Researcher: The target is a DUF3052 domain-containing protein from Streptomyces: MSDCGDRLGFTRGQLVLEIGEDDDVDDDVRSSIEQVIGRTLLDEDHEGEVDVVLFWFRLGDGDLADLLMDALGRLADGGRVLLLTPNPGKPGHVDTDEIVGAAPSAGGLAAGTIAAGAWTATRLVRPTAPDARG

The starting nanobody is: QLQLVESGGGLVQPGGSLRLSCAASGFTISKSRTAWVRQPHGKGLEYIATIRGGSGDIYYSDSVKGRFTISRDNAKNTLYLQMNSLKPEDTAMYYCARLQFRGLRYREYKGQGTQVTVSS

Here is the predicted structure of the unmutated complex.
């Protein structure tokens, strides 16, 4: 819990856009991320490119593939979407098959999962060009 | 069932003060984005004060900044608006609102409103 921001791969100075913040998100996860990056999460009013989109998504929030396509479009080069979905047994849980199916449809690639409290984080990136930046 | 019930409106002279209350049920006010919205007669809606759930970050419109204060009492699940230095142009119906921004869409729930009239 206390090192969640490090485990999720955040680093100091990153610009992180938060989508879907509501009364059910994990406050410790949010605080851990802000502590690592050294700044507050950006809200929906931010208009520029970002390094990470932190996307809290529950079943019923909309078409996942469409929303992921929009989120991936917000990324600077080398950025990622971190899709937070409720764990099994929680309201709004999203089946693994739905996430796996949506990633290619959104033009993205799912690159692993990490536990984040009562949520599961799935990393999504745009497919790399042959000369991708690290 | 989500409900928002505003109260505390009334008639007040210019320069006076009022405190509006909004009793919320069906959601946790301390973790939700909530706002005070006003509508002068025959005009559009103006979002005048917003408080974000988790962070507690507060925004005020330029028209009220420095005069109005949004706050909340988590134990009572109640949102407040302290209005000082009231002006005739503050005359409006005042609504309490819950705002959700999920799936890149806004969803808005408002109460019935409470009338504030500032007049000599």
């Amino acid at each position: 819990m206390s090192d969640c921001g490090d485990r999720l791969g955040f680093t100091r100075g990153q610009l992180v856009l938060e989508i879907g913040e509501d009364d059910d998100v994990d406050d410790d996860v949010r605080s851990s991320i802000e502590q690592v990056i050294g700044r507050t999460l950006l809200d929906e009013d931010h208009e520029g490119e970002v390094d990470v989109v932190l996307f809290w998504f529950r079943l019923g929030d909309g078409d996942l593939a469409d929303l992921l396509m929009d989120a991936l479009g917000r990324l600077a080069d080398g950025g990622r979407v971190l899709l937070l979905t409720p764990n099994p047994g929680k309201p709004g849980h999203v089946d693994t098959d739905e996430i796996v199916g949506a990633a290619p449809s959104a033009g993205g690639l799912a690159a692993g999962t990490i536990a984040a409290g009562a949520w599961t984080a799935t990393r999504l990136v745009r497919p790399t060009a042959p000369d991708a930046r690290g | 069932q989500l409900q928002l019930v505003e109260s505390g409106g009334g008639l007040v002279q210019p320069g006076g003060s009022l405190r509006l209350s909004c009793a919320a049920s069906g959601f946790t006010i301390s973790k939700s984005r909530t706002a005070w919205v006003r509508q002068p007669h025959g005009k559009g809606l103006e979002y005048i004060a917003t408080i974000r759930g988790g962070s507690g970050d507060i925004y005020y419109s330029d028209s009220v900044k420095g005069r109005f204060t949004i706050s909340r009492d988590n134990a009572k699940n109640t949102l407040y608006l302290q209005m000082n230095s009231l002006k005739p142009e503050d005359t409006a119906m005042y609504y309490c609102a819950r705002l959700q921004f999920r799936g890149l869409r806004y969803r808005e729930y408002k109460g019935q409103g409470t009338q504030v009239t500032v007049s000599s």

Numbering is sequential along each chain, with no antibody scheme. What is the site like?

Modeller: Largely acidic. Binder Arg98 and Arg102 form salt bridges with target loops carrying Asp22, Asp23 and Asp61, while binder Arg33 pairs with target Glu44. Binder Leu104 rests against target Ile19, on a strand, and target Leu67 and Asp70, on a helix. All structures and binding effects here are computed, not measured.

Researcher: The first step is p.Lys31Asn, in the binder's CDR1. What happens?

Modeller: Predicted binding is reduced. The lysine lies against target Asp23, so a shorter, neutral side chain may give up a useful attraction. The variant cannot be placed reliably, leaving its contacts unknown.

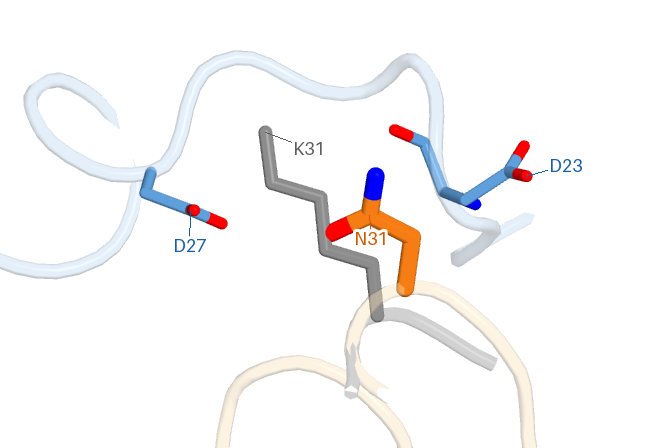
The p.Lys31Asn variant is overlaid on the earlier pose, with the old side chain gray, the new one orange, and target Asp23 and Asp27 blue. These views use one predicted model apiece and draw its polar contacts as dashes; the text follows the consensus of the predictions, so the two can differ.

Researcher: And p.Leu104Phe, in CDR3?

Modeller: A large predicted gain, and this becomes the working design. Phenylalanine keeps the contacts with target Ile19 and Asp70 and trades target Leu67 for Phe55 and Ala71. The larger ring probably fills this mostly hydrophobic patch better.

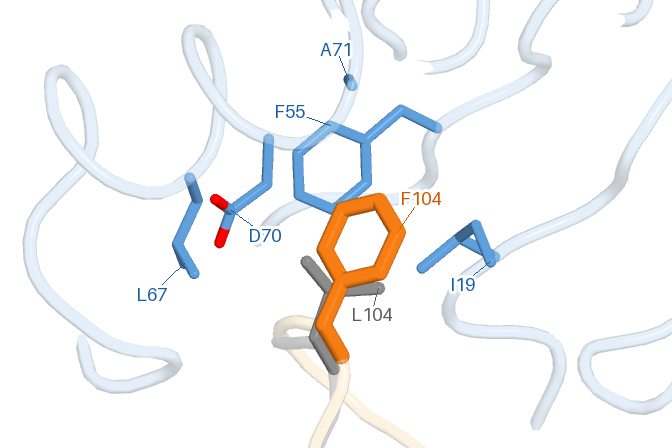
Substitution p.Leu104Phe is shown with target Ile19, Phe55, Leu67, Asp70 and Ala71.

Researcher: What about its neighbour, p.Arg105Gly?

Modeller: Computed binding goes down. Neither residue touches the target consistently, but binder Phe104 loses contact with target Phe55. Glycine may loosen the loop that positions the ring.

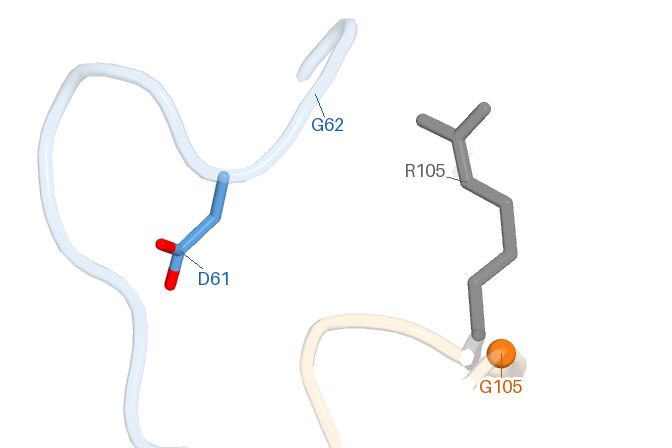
Substitution p.Arg105Gly is shown with target Asp61 and Gly62.

Researcher: How does p.Phe101Leu fare, in the same loop?

Modeller: It scores below the working design. Leucine still meets target Glu44 but loses target Ile19 and the backbone-to-backbone hydrogen bond with target Gly20. Binder Phe104 also parts from target Phe55, although binder Arg107 gains a hydrogen bond to the backbone of target Gly60. A ring at 101 seems to help seat the loop.

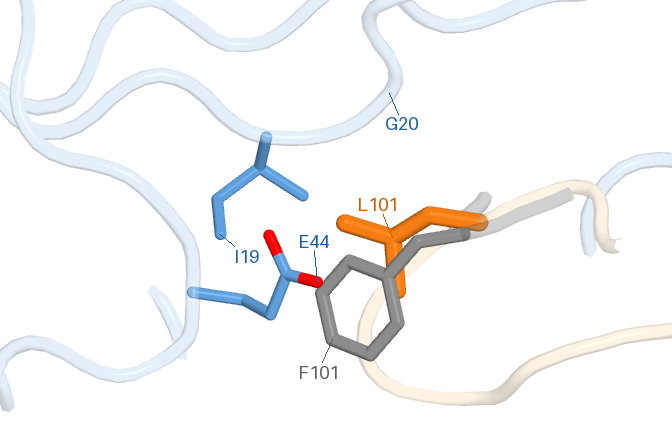
Substitution p.Phe101Leu appears with target Ile19, Gly20 and Glu44.

Researcher: And p.Arg52Lys, in CDR2?

Modeller: Predicted binding is essentially unchanged, so arginine stays. Both residues form salt bridges with target Asp43 and Asp45, suggesting that charge matters more than shape here. Binder Arg33 also pairs with those acids, while binder Lys31 no longer rests on target Asp23.

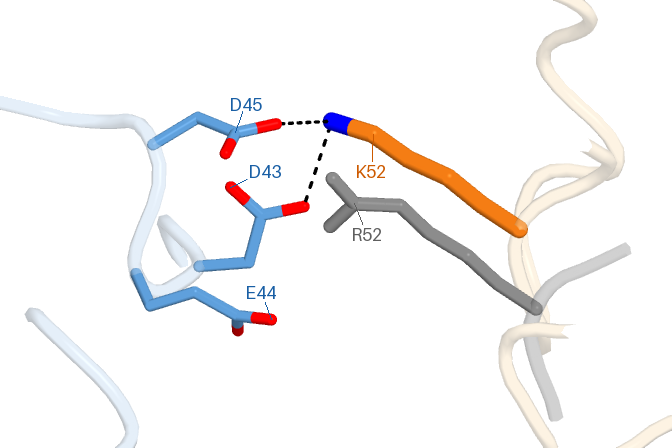
Substitution p.Arg52Lys appears with target Asp43, Glu44 and Asp45.

Researcher: What does p.Ser32Met do in CDR1?

Modeller: Predicted affinity is lower. Serine only grazes target Asp22 and Asp23. Methionine presses against the former, and binder Arg98 loses its salt bridge to the latter, so the added bulk may disturb neighbouring charge pairs.

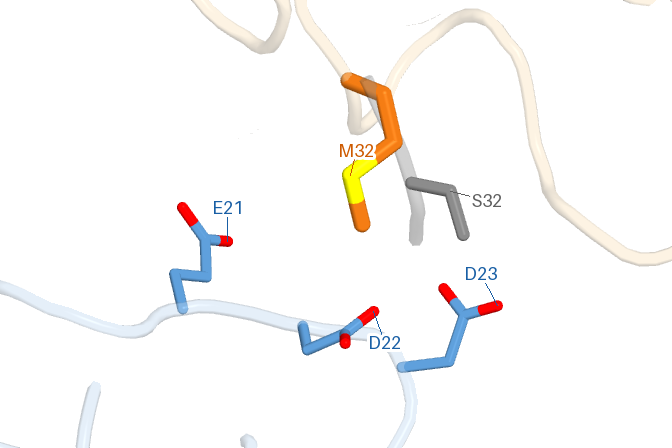
Substitution p.Ser32Met is drawn with target Glu21, Asp22 and Asp23.

Researcher: Back in CDR3, what about p.Arg102Leu?

Modeller: A large predicted loss. Arginine forms salt bridges with target Asp22, Asp24 and Asp61, despite lying against the like-charged target Arg58. The variant has no dependable pose, but leucine's lack of those pairings is a plausible cause.

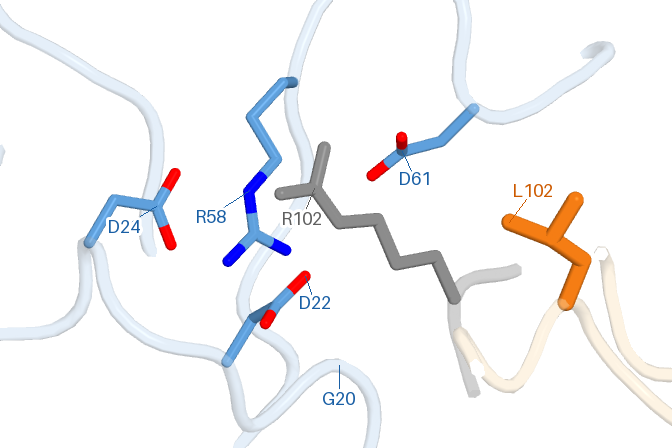
The p.Arg102Leu variant is overlaid on the earlier pose with target Asp22, Asp24, Arg58 and Asp61.

Researcher: And p.Arg102Lys, which keeps the charge?

Modeller: Computed binding again falls sharply, with no trustworthy placement. Charge alone appears insufficient. Arginine's longer reach and broad guanidinium group may let it engage several acids at once in a way lysine cannot.

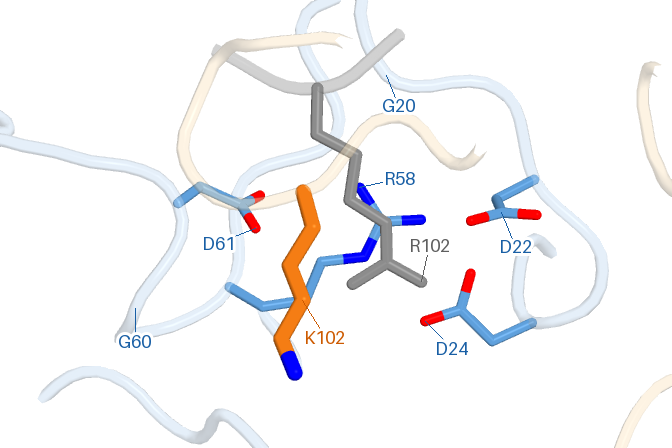
The p.Arg102Lys variant is overlaid on the earlier pose with target Asp22, Asp24, Arg58 and Asp61.

Researcher: What comes of p.Asp57Lys, in CDR2?

Modeller: Predicted binding is improved, and Lys57 joins Phe104 in the working design. Aspartate has no lasting contact, whereas lysine forms a salt bridge with target Asp43, so the charge reversal probably suits this acidic loop. Binder Arg52 also pairs with target Glu44, and binder Gly54 and Arg107 gain hydrogen bonds to target Glu21 and Gly60, respectively.

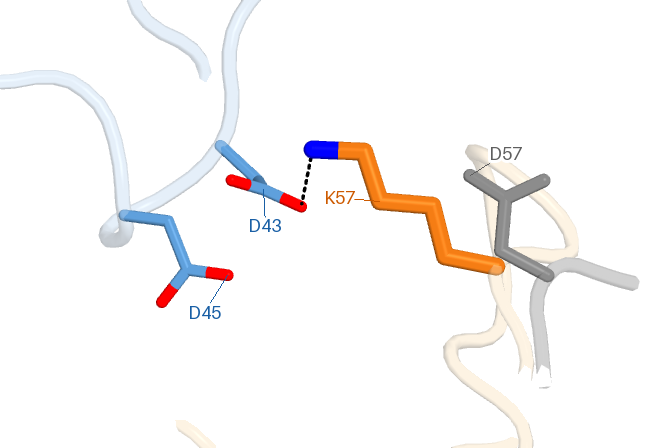
Substitution p.Asp57Lys is shown with target Asp43 and Asp45.

Researcher: How does p.Phe101Trp compare, in CDR3?

Modeller: It scores about level, so phenylalanine stays. Tryptophan loses target Ile19 but keeps target Glu44 and, unlike leucine, the backbone bond to target Gly20. Other contacts shift too, but either ring seems able to support the loop.

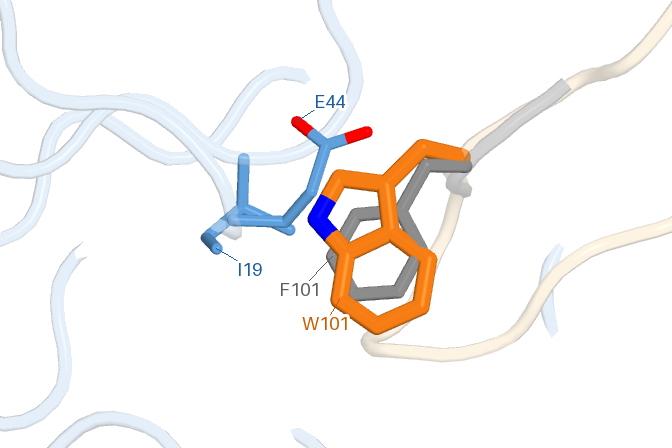
Substitution p.Phe101Trp appears with target Ile19 and Glu44.

Researcher: And p.Phe104Tyr?

Modeller: A predicted loss. Tyrosine keeps target Ile19, Phe55 and Asp70 but loses target Ala71, and binder Phe101 gives up its backbone bond to target Gly20. The added hydroxyl may fit this mostly nonpolar patch poorly and shift the loop.

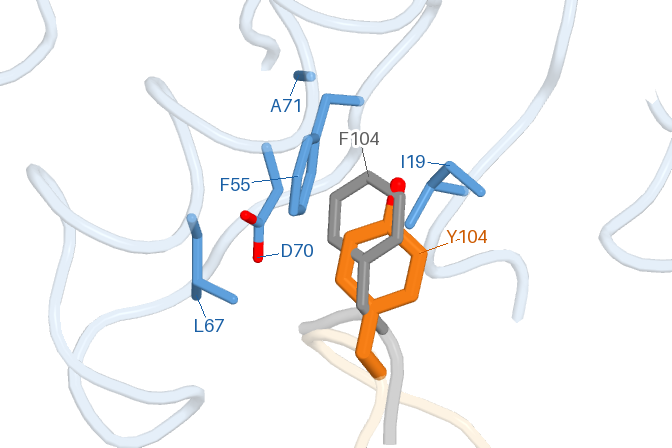
Substitution p.Phe104Tyr is drawn with target Ile19, Phe55, Leu67, Asp70 and Ala71.

Researcher: What about the adjacent p.Gly103Pro?

Modeller: Predicted affinity is far lower. Glycine just brushes target Phe55, Asp61 and Leu67, and the variant's pose is uncertain. Proline may crowd that surface or prevent the backbone shape needed between binder Arg102 and Phe104.

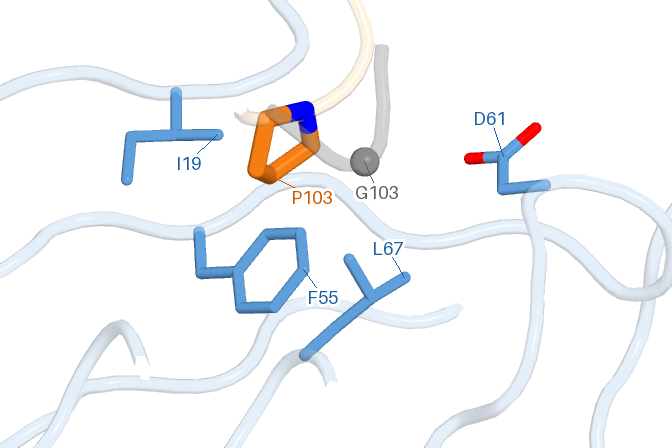
The p.Gly103Pro variant is overlaid on the earlier pose with target Ile19, Phe55, Asp61 and Leu67.

Researcher: And p.Arg102Pro?

Modeller: It scores far below the working design and cannot be positioned with confidence. Proline cannot replace arginine's salt bridges to target Asp22 and Asp61. Since leucine and lysine also fare badly, losing arginine may be explanation enough.

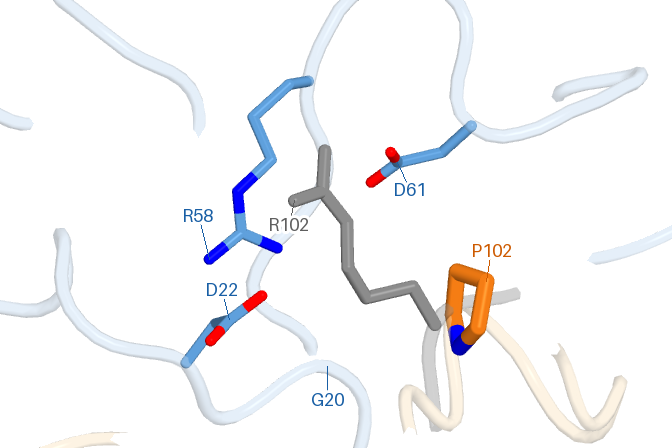
The p.Arg102Pro variant is overlaid on the earlier pose with target Asp22, Arg58 and Asp61.

Researcher: The next step is p.Gly53Leu, in CDR2. What follows?

Modeller: Computed binding drops steeply. Glycine only skims target Glu21, while leucine lies against target Glu21 and Asp22. Binder Thr28 and Lys31 both lose hydrogen bonds to target Asp23, suggesting that the bulk pushes that loop away from CDR1.

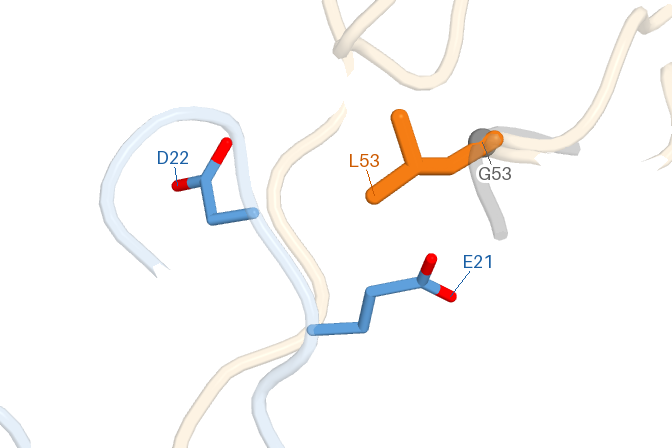
Substitution p.Gly53Leu is shown with target Glu21 and Asp22.

Researcher: How about p.Ser32Val, in CDR1?

Modeller: Predicted binding is reduced. Valine meets target Asp23 more closely than serine does, but binder Thr28, Lys31 and Gly54 lose their hydrogen bonds to that loop. As with methionine, a larger, nonpolar side chain seems to disrupt nearby polar contacts.

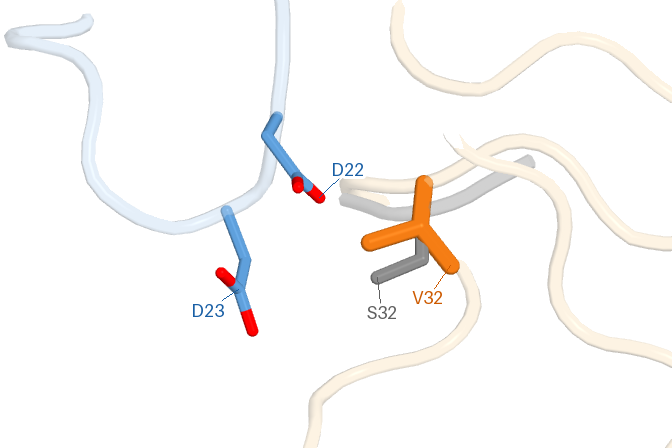
Substitution p.Ser32Val appears with target Asp22 and Asp23.

Researcher: And p.Arg107Leu, in CDR3?

Modeller: The predicted loss is large. Arginine hydrogen-bonds to the backbone of target Gly60, whereas leucine finds no stable partner. Binder Lys31, Arg52 and Gly54 also lose polar contacts, so this arginine may help steady the whole pose.

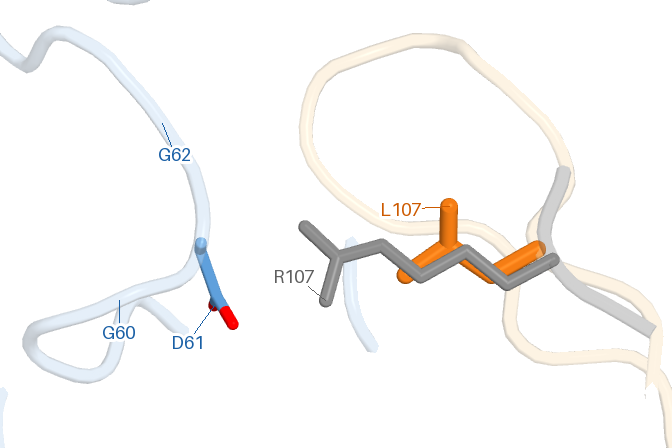
Substitution p.Arg107Leu is drawn with target Gly60, Asp61 and Gly62.

Researcher: Which design ranks best overall?

Modeller: The one carrying p.Leu104Phe and p.Asp57Lys. Its predicted binding is far better than the start's, though the modelled interface is only moderately confident. Its sequence is: QLQLVESGGGLVQPGGSLRLSCAASGFTISKSRTAWVRQPHGKGLEYIATIRGGSGKIYYSDSVKGRFTISRDNAKNTLYLQMNSLKPEDTAMYYCARLQFRGFRYREYKGQGTQVTVSS

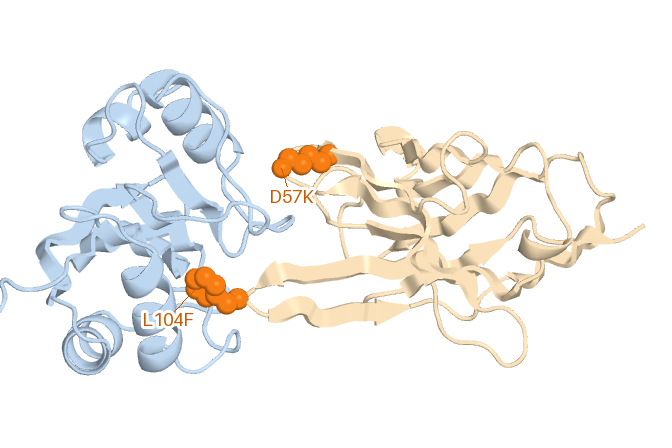
The whole complex shows the target in pale blue and the binder in pale orange, with binder Lys57 and Phe104 as orange spheres.

Researcher: So what does this target want from a binder?

Modeller: The predictions favor aromatic packing together with positive charges facing the acidic loops. In CDR3, that means phenylalanine at 104 for the hydrophobic patch, phenylalanine or tryptophan at 101, arginine at 102 for target Asp22 and Asp61, and arginine at 107 for the backbone of target Gly60. Elsewhere on the binder, they favor lysine at 57 and either arginine or lysine at 52, facing the loop around target Asp43, and lysine at 31 beside target Asp23.

They disfavor added bulk at binder Ser32 and Gly53, leucine at 101, tyrosine at 104, and even lysine at 102. They also argue against proline at 103 and glycine at 105, where residues with little direct contact probably help hold their neighbours in place.